# Side-chain replacements in a minibinder for a Lawsonia intracellularis protein

A glutamine at the end of a target strand, just before a proline, marked one edge of the binding site, with an amide able both to give and to accept hydrogen bonds. Beside it lay a sheet bearing isoleucines, leucine and valine, bordered by glutamates. The target was a Lawsonia intracellularis protein designated only NA, and the binder had 78 residues. All structures and changes in binding were computed by a model, not measured.

Target sequence: MSSQYFQQIMEDFFKELGIESYKQPELTYVLTAQDFGEIIIAEQPTQWVTLLAQIGEKPFDSSILWYQDILIENSLLDKATPKPSLGLIGKTLIQNAQLPLEYLTLQLLKQWIEFFLKIAVENQKRFIVNWKENV

Starting binder: QRREFRAKRDGDSLYILKIARGKKRTRYTLFVLPQNGPPGYSLYEVDLPADASRDEVVDAVAREAGVPREIVAALVDQ

Computed backbone of the complex, before any changes:
């Protein structure tokens, strides 16, 4: 069952970005970001908004140090803004974040997505594209 | 590489199927976001030949994810 409030925020969000997007079924939206990939935006569980992005797969030649650095990154706090969380499922690095829908406004969503994407791009560069073992 | 996303709610979960089509192989990624408990997710992936049949895809994804076949079929058939 769709939340009209979430749907309205998402329609306004895509409209402000100049993106002609069609509503995805089941309150699931996909934002394609240039030079990164896709961010999944969904209301699940009810009254929560979840952001998900696949950052990439573990680089072929990476060692245990790759896992260690991801764990360290998850432990660091950005004093100004909480960071999204990193998770691993198999060799796939996932970035996620959640907020209660009741706190979400269009302006907060814009800021949240922008920050989420910024961090996702940085994580993709650091852990996937430009990963360097302890040099 | 072409990417498609499909979604289906079954009373206790949101299922999101990502289909990434390559020339020789297609990667299927199933995200499962539960309705109960704190916000969370599970992810399951299979790589199959690009010419795999519909039934082969449904069977492989359902087996990998431990998800009822009919839910996966509904996603694949969208």
């Amino acid at each position: 069952m769709s939340s009209q409030y979430f749907q309205q925020i998402m329609e306004d969000f895509f409209k402000e970005l100049g993106i002609e997007s069609y509503k995805q079924p089941e309150l699931t939206y996909v934002l394609t970001a240039q030079d990164f990939g896709e961010i999944i935006i969904a209301e699940q569980p009810t009254q929560w908004v979840t952001l998900l992005a696949q950052i990439g797969e573990k680089p072929f030649d990476s060692s245990i140090l790759w896992y260690q650095d991801i764990l360290i990154e998850n432990s660091l706090l950005d004093k100004a803004t909480p960071k999204p969380s990193l998770g691993l499922i198999g060799k796939t690095l996932i970035q996620n974040a959640q907020l209660p829908l009741e706190y979400l406004t269009l302006q907060l969503l814009k800021q949240w997505i922008e920050f989420f994407l910024k961090i996702a791009v940085e994580n993709q560069k650091r852990f996937i594209v430009n990963w360097k073992e302890n040099v | 590489q072409r990417r498609e996303f499909r979604a289906k709610r079954d009373g206790d979960s949101l299922y999101i199927l990502k289909i990434a089509r390559g020339k020789k192989r297609t990667r299927y990624t199933l995200f499962v976001l539960p309705q109960n408990g704190p916000p969370g997710y599970s992810l399951y992936e299979v790589d199959l030949p690009a010419d795999a049949s519909r039934d082969e895809v449904v069977d492989a994804v359902a087996r990998e994810a431990g998800v009822p076949r009919e839910i996966v079929a509904a996603l694949v058939d969208q």

Each trial was made on, and compared with, the best design up to that point, called the parent sequence.

## The central strands

Trial 1 combined F5E, S13D, F31Y and L33Q. By the model's reckoning, the variant was a far weaker binder than the parent sequence, and it could not be placed reliably on the target. F5 had rested against the target's V30, E38 and I40, F31 against I40 and Q54, and L33 against Q44, T50 and L52, while S13 only grazed Q44. Making the hydrophobic positions more polar probably spoiled this packing, though no single replacement could be blamed.

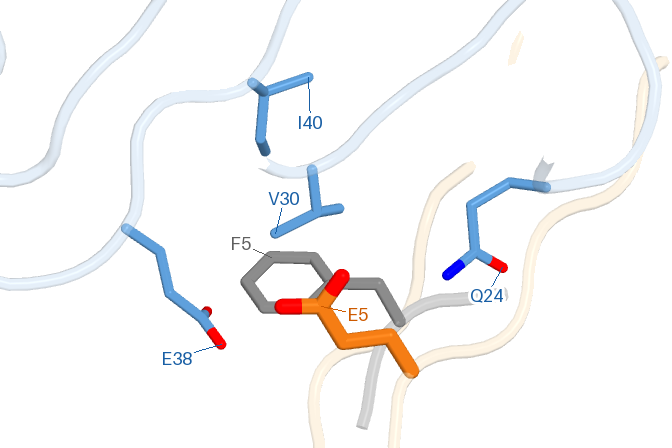
F5E near the target's V30, E38 and I40, with the old side chain in gray, the new one in orange and target residues in blue. The close-ups each come from a single predicted structure, whose polar contacts are dashed; a bond that most other predictions lack is treated as absent in the text.

Trial 2 made I16A. Our model estimated that it greatly diminished binding, leaving no dependable bound structure. From the binder's second strand, I16 had reached the target's T28 and I40. Alanine's methyl group was presumably too short to fill that space or to support the neighbouring binder side chains.

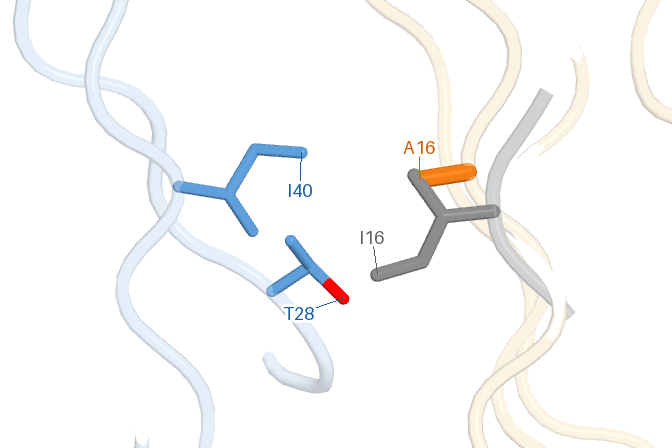
I16A beside the target's T28 and I40.

Trial 3 made L33Q alone. With it in place, the binder was predicted to underperform the parent sequence by a wide margin, and its position became uncertain. On the third strand, L33 had formed a backbone hydrogen bond to the target's Q44 and lain against Q44, T50 and L52. A polar amide apparently suited this surface poorly. This replacement could by itself have accounted for the loss in trial 1.

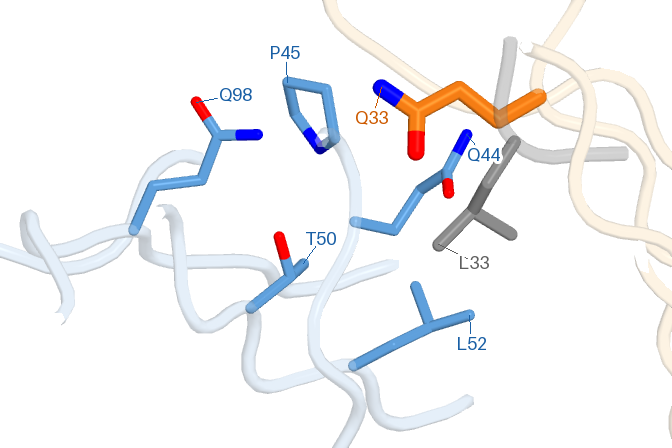
L33Q among the target's Q44, T50 and L52.

## The polar rim and the binder's loop

Trial 4 made K8E. By the model's reckoning, this variant was a stronger binder, and it became the parent sequence. K8, on the first strand, had only brushed the target's E26, and E8 now put a negative charge near that glutamate. Like charges normally repel, so the contacts did not explain the gain.

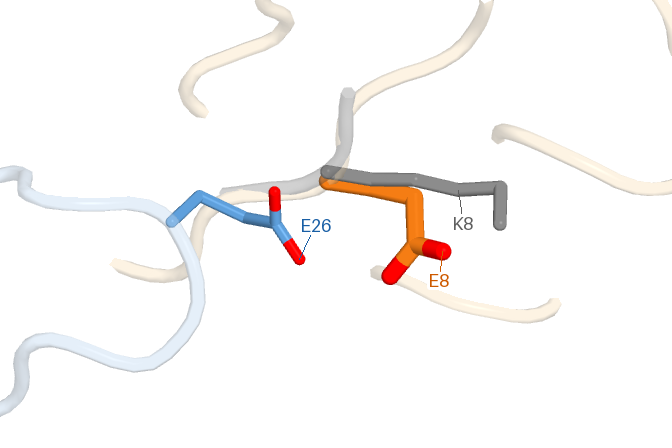
K8E next to the target's E26.

Trial 5 combined L14N, K18S, Q35L and Y41M. Our model estimated that they sharply diminished binding, and it found no trustworthy arrangement of the complex. L14 had leaned on the target's Q44, K18 had hydrogen-bonded to Q54 and Q35 to Q44 and T46, and Y41 had covered L52, I89, I94 and N96. Packing and polar bonding were altered together, so their effects could not be separated.

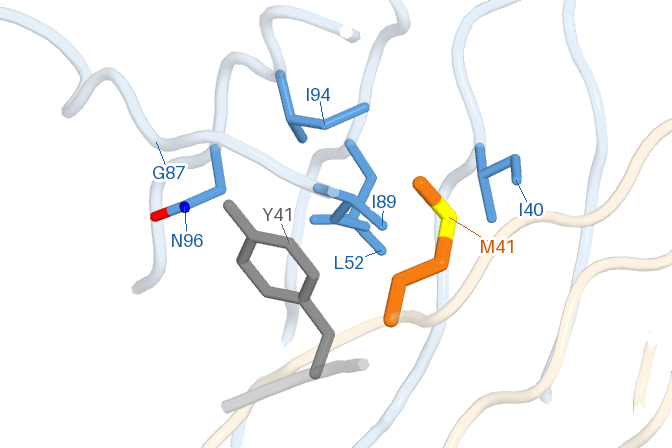
Y41M facing the target's L52, I89, I94 and N96.

Trial 6 made Q35T. With this loop replacement, the binder was predicted to outperform the parent sequence, and it was carried forward alongside K8E. Glutamine had touched the target's P45 and hydrogen-bonded to Q44 and T46. Threonine kept a bond to Q44 and paired backbone to backbone with T46, although the binder's A7 lost contact with T28. The shorter side chain may have let the main chains meet more closely.

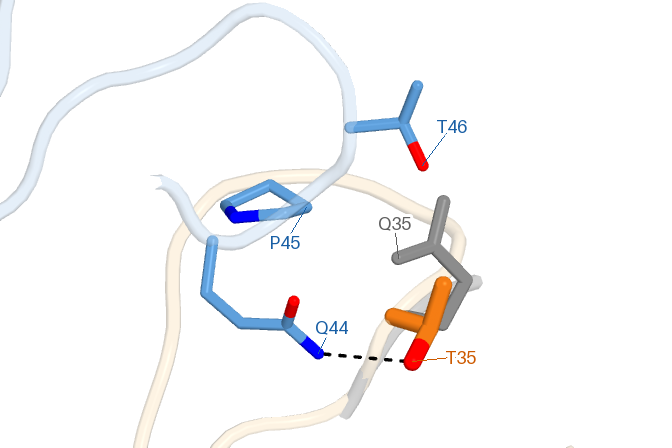
Q35T alongside the target's Q44, P45 and T46.

Trial 7 made Y41D. By the model's reckoning, the variant bound more weakly than the parent sequence. Tyrosine had spread over the target's L52, I89, I94 and N96, whereas aspartate scarcely reached this patch. The backbone bonds from the binder's P34 to Q44 and T35 to T46 also disappeared, while the first strand gained some contacts. A short, charged side chain was probably a poor cover for so hydrophobic a surface.

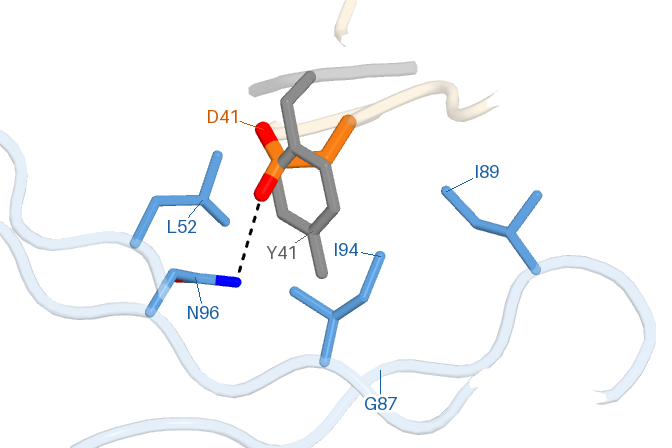
Y41D opposite the target's L52, I89, I94 and N96.

## The two flanks of the sheet

Trial 8 made R3Y. Our model estimated that it diminished binding. At the start of the first strand, R3 had both lain against the target's E38 and formed a salt bridge with it. Tyrosine preserved only the packing, which suggested that the positive charge was useful there.

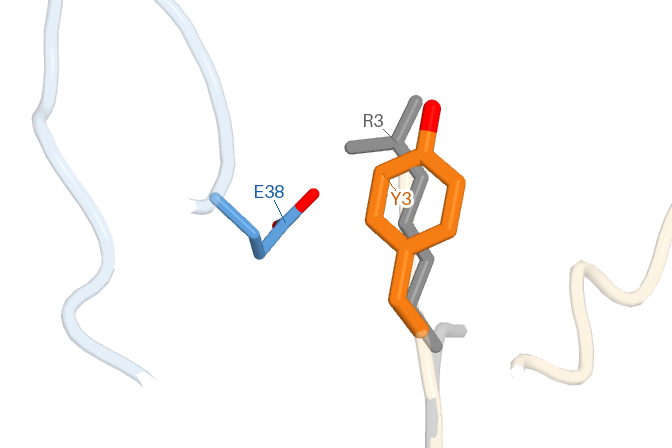
R3Y beside the target's E38.

Trial 9 combined R3M, F5M, F31L and G37Y. With these in place, the binder was predicted to fall far short of the parent sequence, and no credible complex emerged. Methionine could not reproduce R3's salt bridge to the target's E38, and the rings of F5 and F31, both touching I40, gave way to aliphatic chains. G37 had been at the fringe of P45, though losing a glycine might also have strained the loop. Any of these could have contributed.

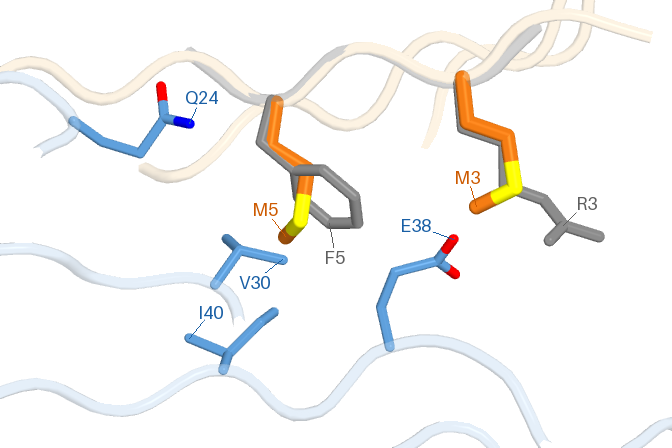
F5M and R3M near the target's V30, E38 and I40, with the variant laid onto the earlier design's pose.

Trial 10 combined F5I, E8N, S42R and L43F. By the model's reckoning, the variant was a much weaker binder. I5 met the target's V30, E38 and I40 as phenylalanine had, N8 only skimmed E26, and R42 found no stable partner. F43 retained leucine's contacts with I89 and I94 and added L88, while the binder's Y41 lost I89. The larger ring may have crowded its neighbour, but the largely preserved contacts did not explain so large a drop.

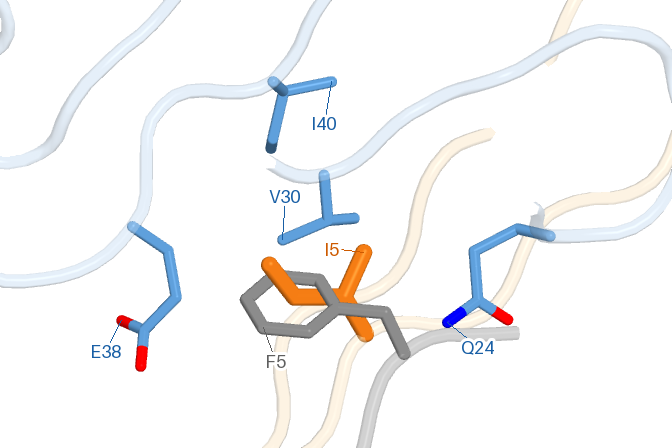
F5I against the target's V30, E38 and I40.

Trial 11 combined L14I, N36R, Y41L and L43S. Our model estimated that they diminished binding severely, and the binder's placement was unresolved. L14 had touched the target's Q44, N36 had barely reached P45, and Y41 and L43 had together covered I89 and I94. A small, polar serine at position 43 plausibly left that patch exposed, although this was not tested alone.

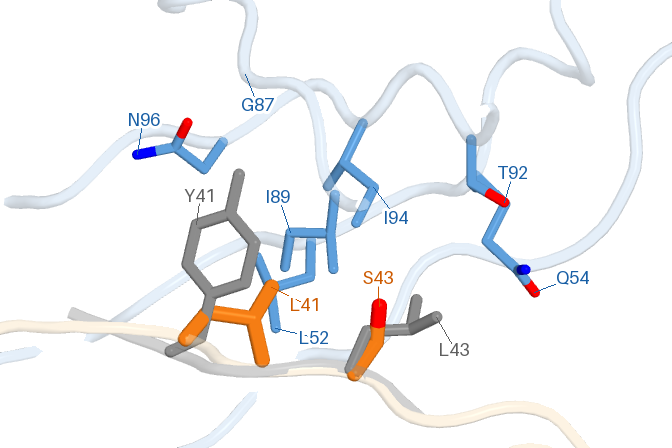
Y41L and L43S near the target's L52, I89 and I94, with the variant laid onto the earlier design's pose.

Trial 12 combined R3Y, K18R, R27Q and Y41F. With these in place, the binder was predicted to underperform the parent sequence badly, with no reliable docking. R3Y, already unfavorable alone, removed the charge facing the target's E38, and R27Q removed the one facing E57. K18R and Y41F were milder changes, opposite Q54 and the I89 patch. Giving up both salt bridges was a possible cause, but the conservative replacements could not be cleared.

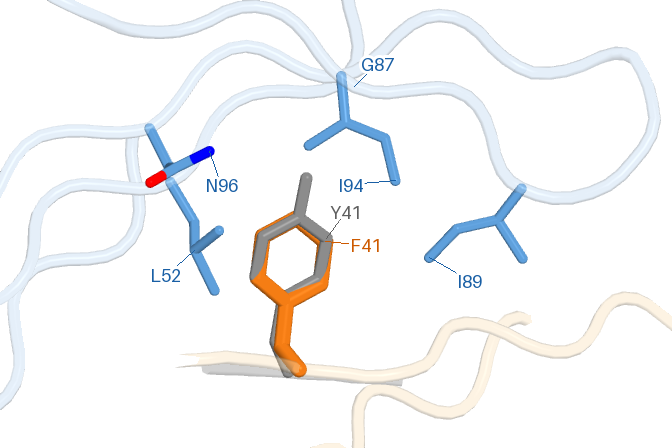
Y41F facing the target's L52, I89, I94 and N96.

## The surroundings of the target's E26 and Q44

Trial 13 made E8K, restoring the original lysine. By the model's reckoning, the variant was about as good a binder as the parent sequence, which was retained. The like-charge approach to the target's E26 vanished, and lysine again made only glancing contact, while the binder's A7 regained T28 and R9 bonded to the backbone of E43. Taken with trial 4, this indicated no consistent charge preference at position 8.

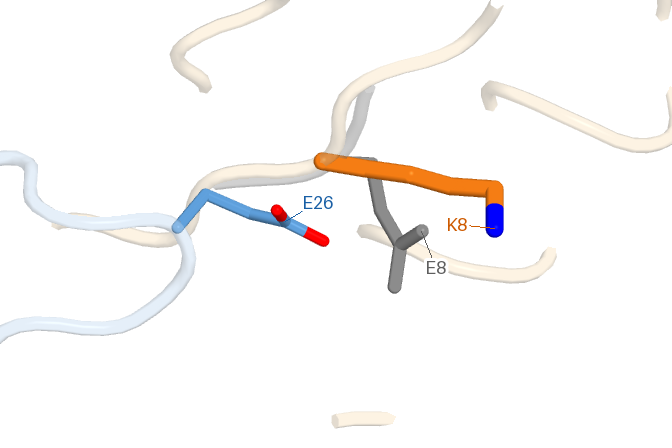
E8K next to the target's E26.

Trial 14 made P34E. Our model estimated that it greatly diminished binding. At the end of the third strand, P34 had formed a backbone hydrogen bond with the target's Q44, which glutamate hardly touched. The binder's T35 also lost its bonds to Q44 and T46, and P39 left W48, and new contacts from A7, R9 and D12 did not compensate. Proline's rigid ring probably held this stretch in a shape that suited the target.

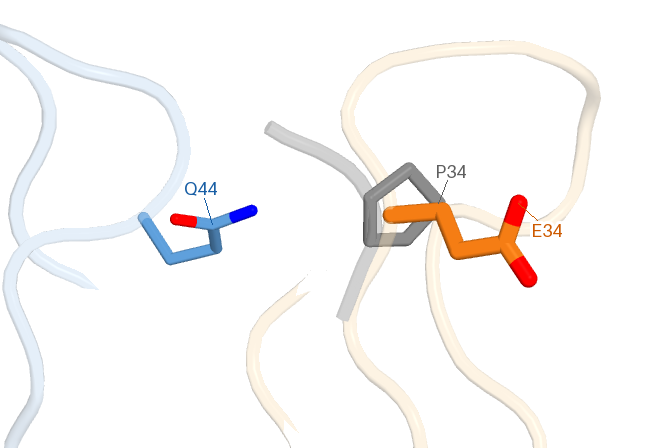
P34E beside the target's Q44.

Trial 15 made R9A. With it in place, the binder was predicted roughly to match the parent sequence, which again stayed. Arginine had formed a salt bridge with the target's E26 and a hydrogen bond to Q44. Alanine simply rested against E26, now joined by the binder's L14. The lost bonds may have been worth little in competition with water, or been offset by the new packing.

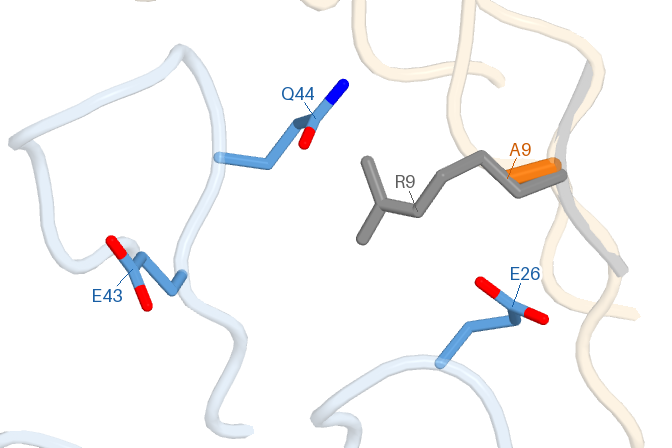
R9A near the target's E26, E43 and Q44.

## The loop and the first strand

Trial 16 combined E8K, T35Q, P38Y and Y41L. By the model's reckoning, the variant was a stronger binder, and it became the parent sequence. K8 and Q35 were returns to the starting residues, with Q35 lying against the target's P45 and T46 and hydrogen-bonding to T46. The binder's Y38 made no lasting contact. L41 kept L52, I89 and I94 but not N96, and F5 gained a backbone bond to Q24. Leucine evidently could serve on this hydrophobic patch, so it was unlikely to have been the sole fault in trial 11, but the gain belonged to the combination.

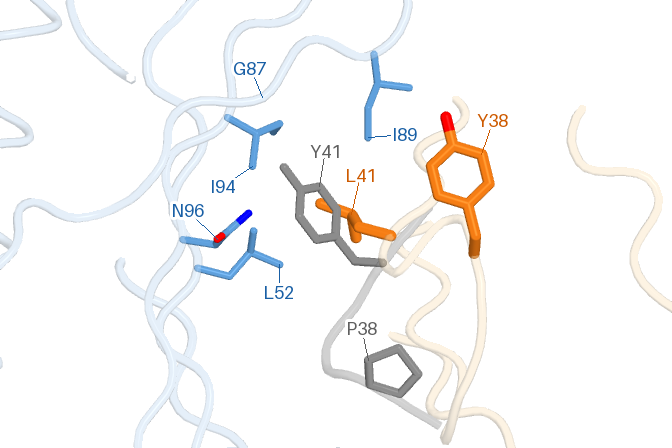
Y41L and P38Y, shown with the target's L52, I89, I94 and N96.

Trial 17 combined R3N, F5H, K8R and L14S. Our model estimated that they diminished binding drastically, and it could not settle on a bound structure. Asparagine lacked R3's charge for the target's E38, histidine offered V30 and I40 a more polar ring, and serine removed most of the side chain that had met Q44. K8R changed a marginal contact with E26. The individual costs remained unknown.

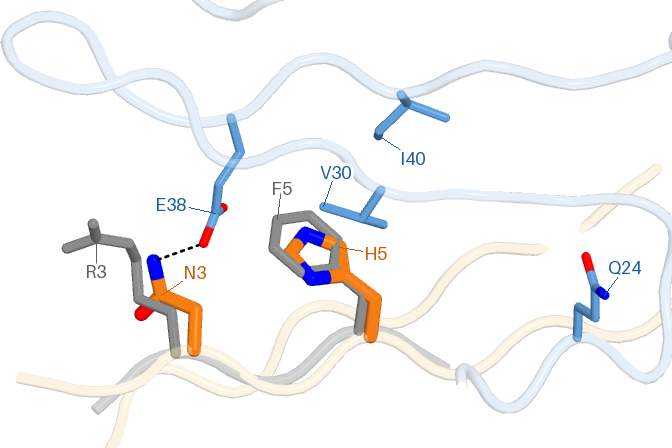
F5H and R3N near the target's Q24, V30, E38 and I40.

## What the target asks of a binder

The best design came from trial 16. It was predicted to bind far better than the starting binder, with a confidently modelled interface, although it differed only by P38Y and Y41L.

Final binder: QRREFRAKRDGDSLYILKIARGKKRTRYTLFVLPQNGYPGLSLYEVDLPADASRDEVVDAVAREAGVPREIVAALVDQ

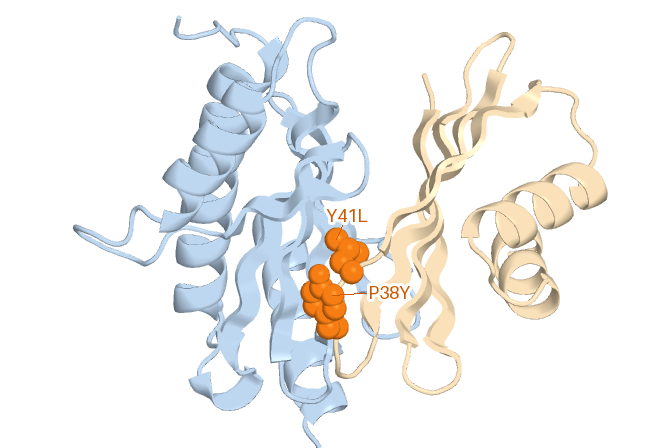
The final complex, with the target in pale blue, the binder in pale orange and the side chains that differ from the start as orange spheres.

The predictions favored hydrophobic side chains across the target's sheet: I16 against T28 and I40, L33 beside Q44, and leucine or tyrosine at position 41 over L52, I89 and I94. They also supported keeping F5 and F31 around the target's I40 and L43 on I89 and I94, though these were changed only in combinations.

At the edges, they favored a rigid P34 bonded through its backbone to the target's Q44, a hydrogen-bonding glutamine or threonine at position 35, and a positive R3 facing E38. The evidence for K18 near Q54 and R27 near E57 was less direct, while positions 8 and 9 tolerated quite different side chains. The changes to avoid, by these predictions, were shrinking I16, making position 33 polar, putting an acid at 34 or 41, and removing the charge at position 3.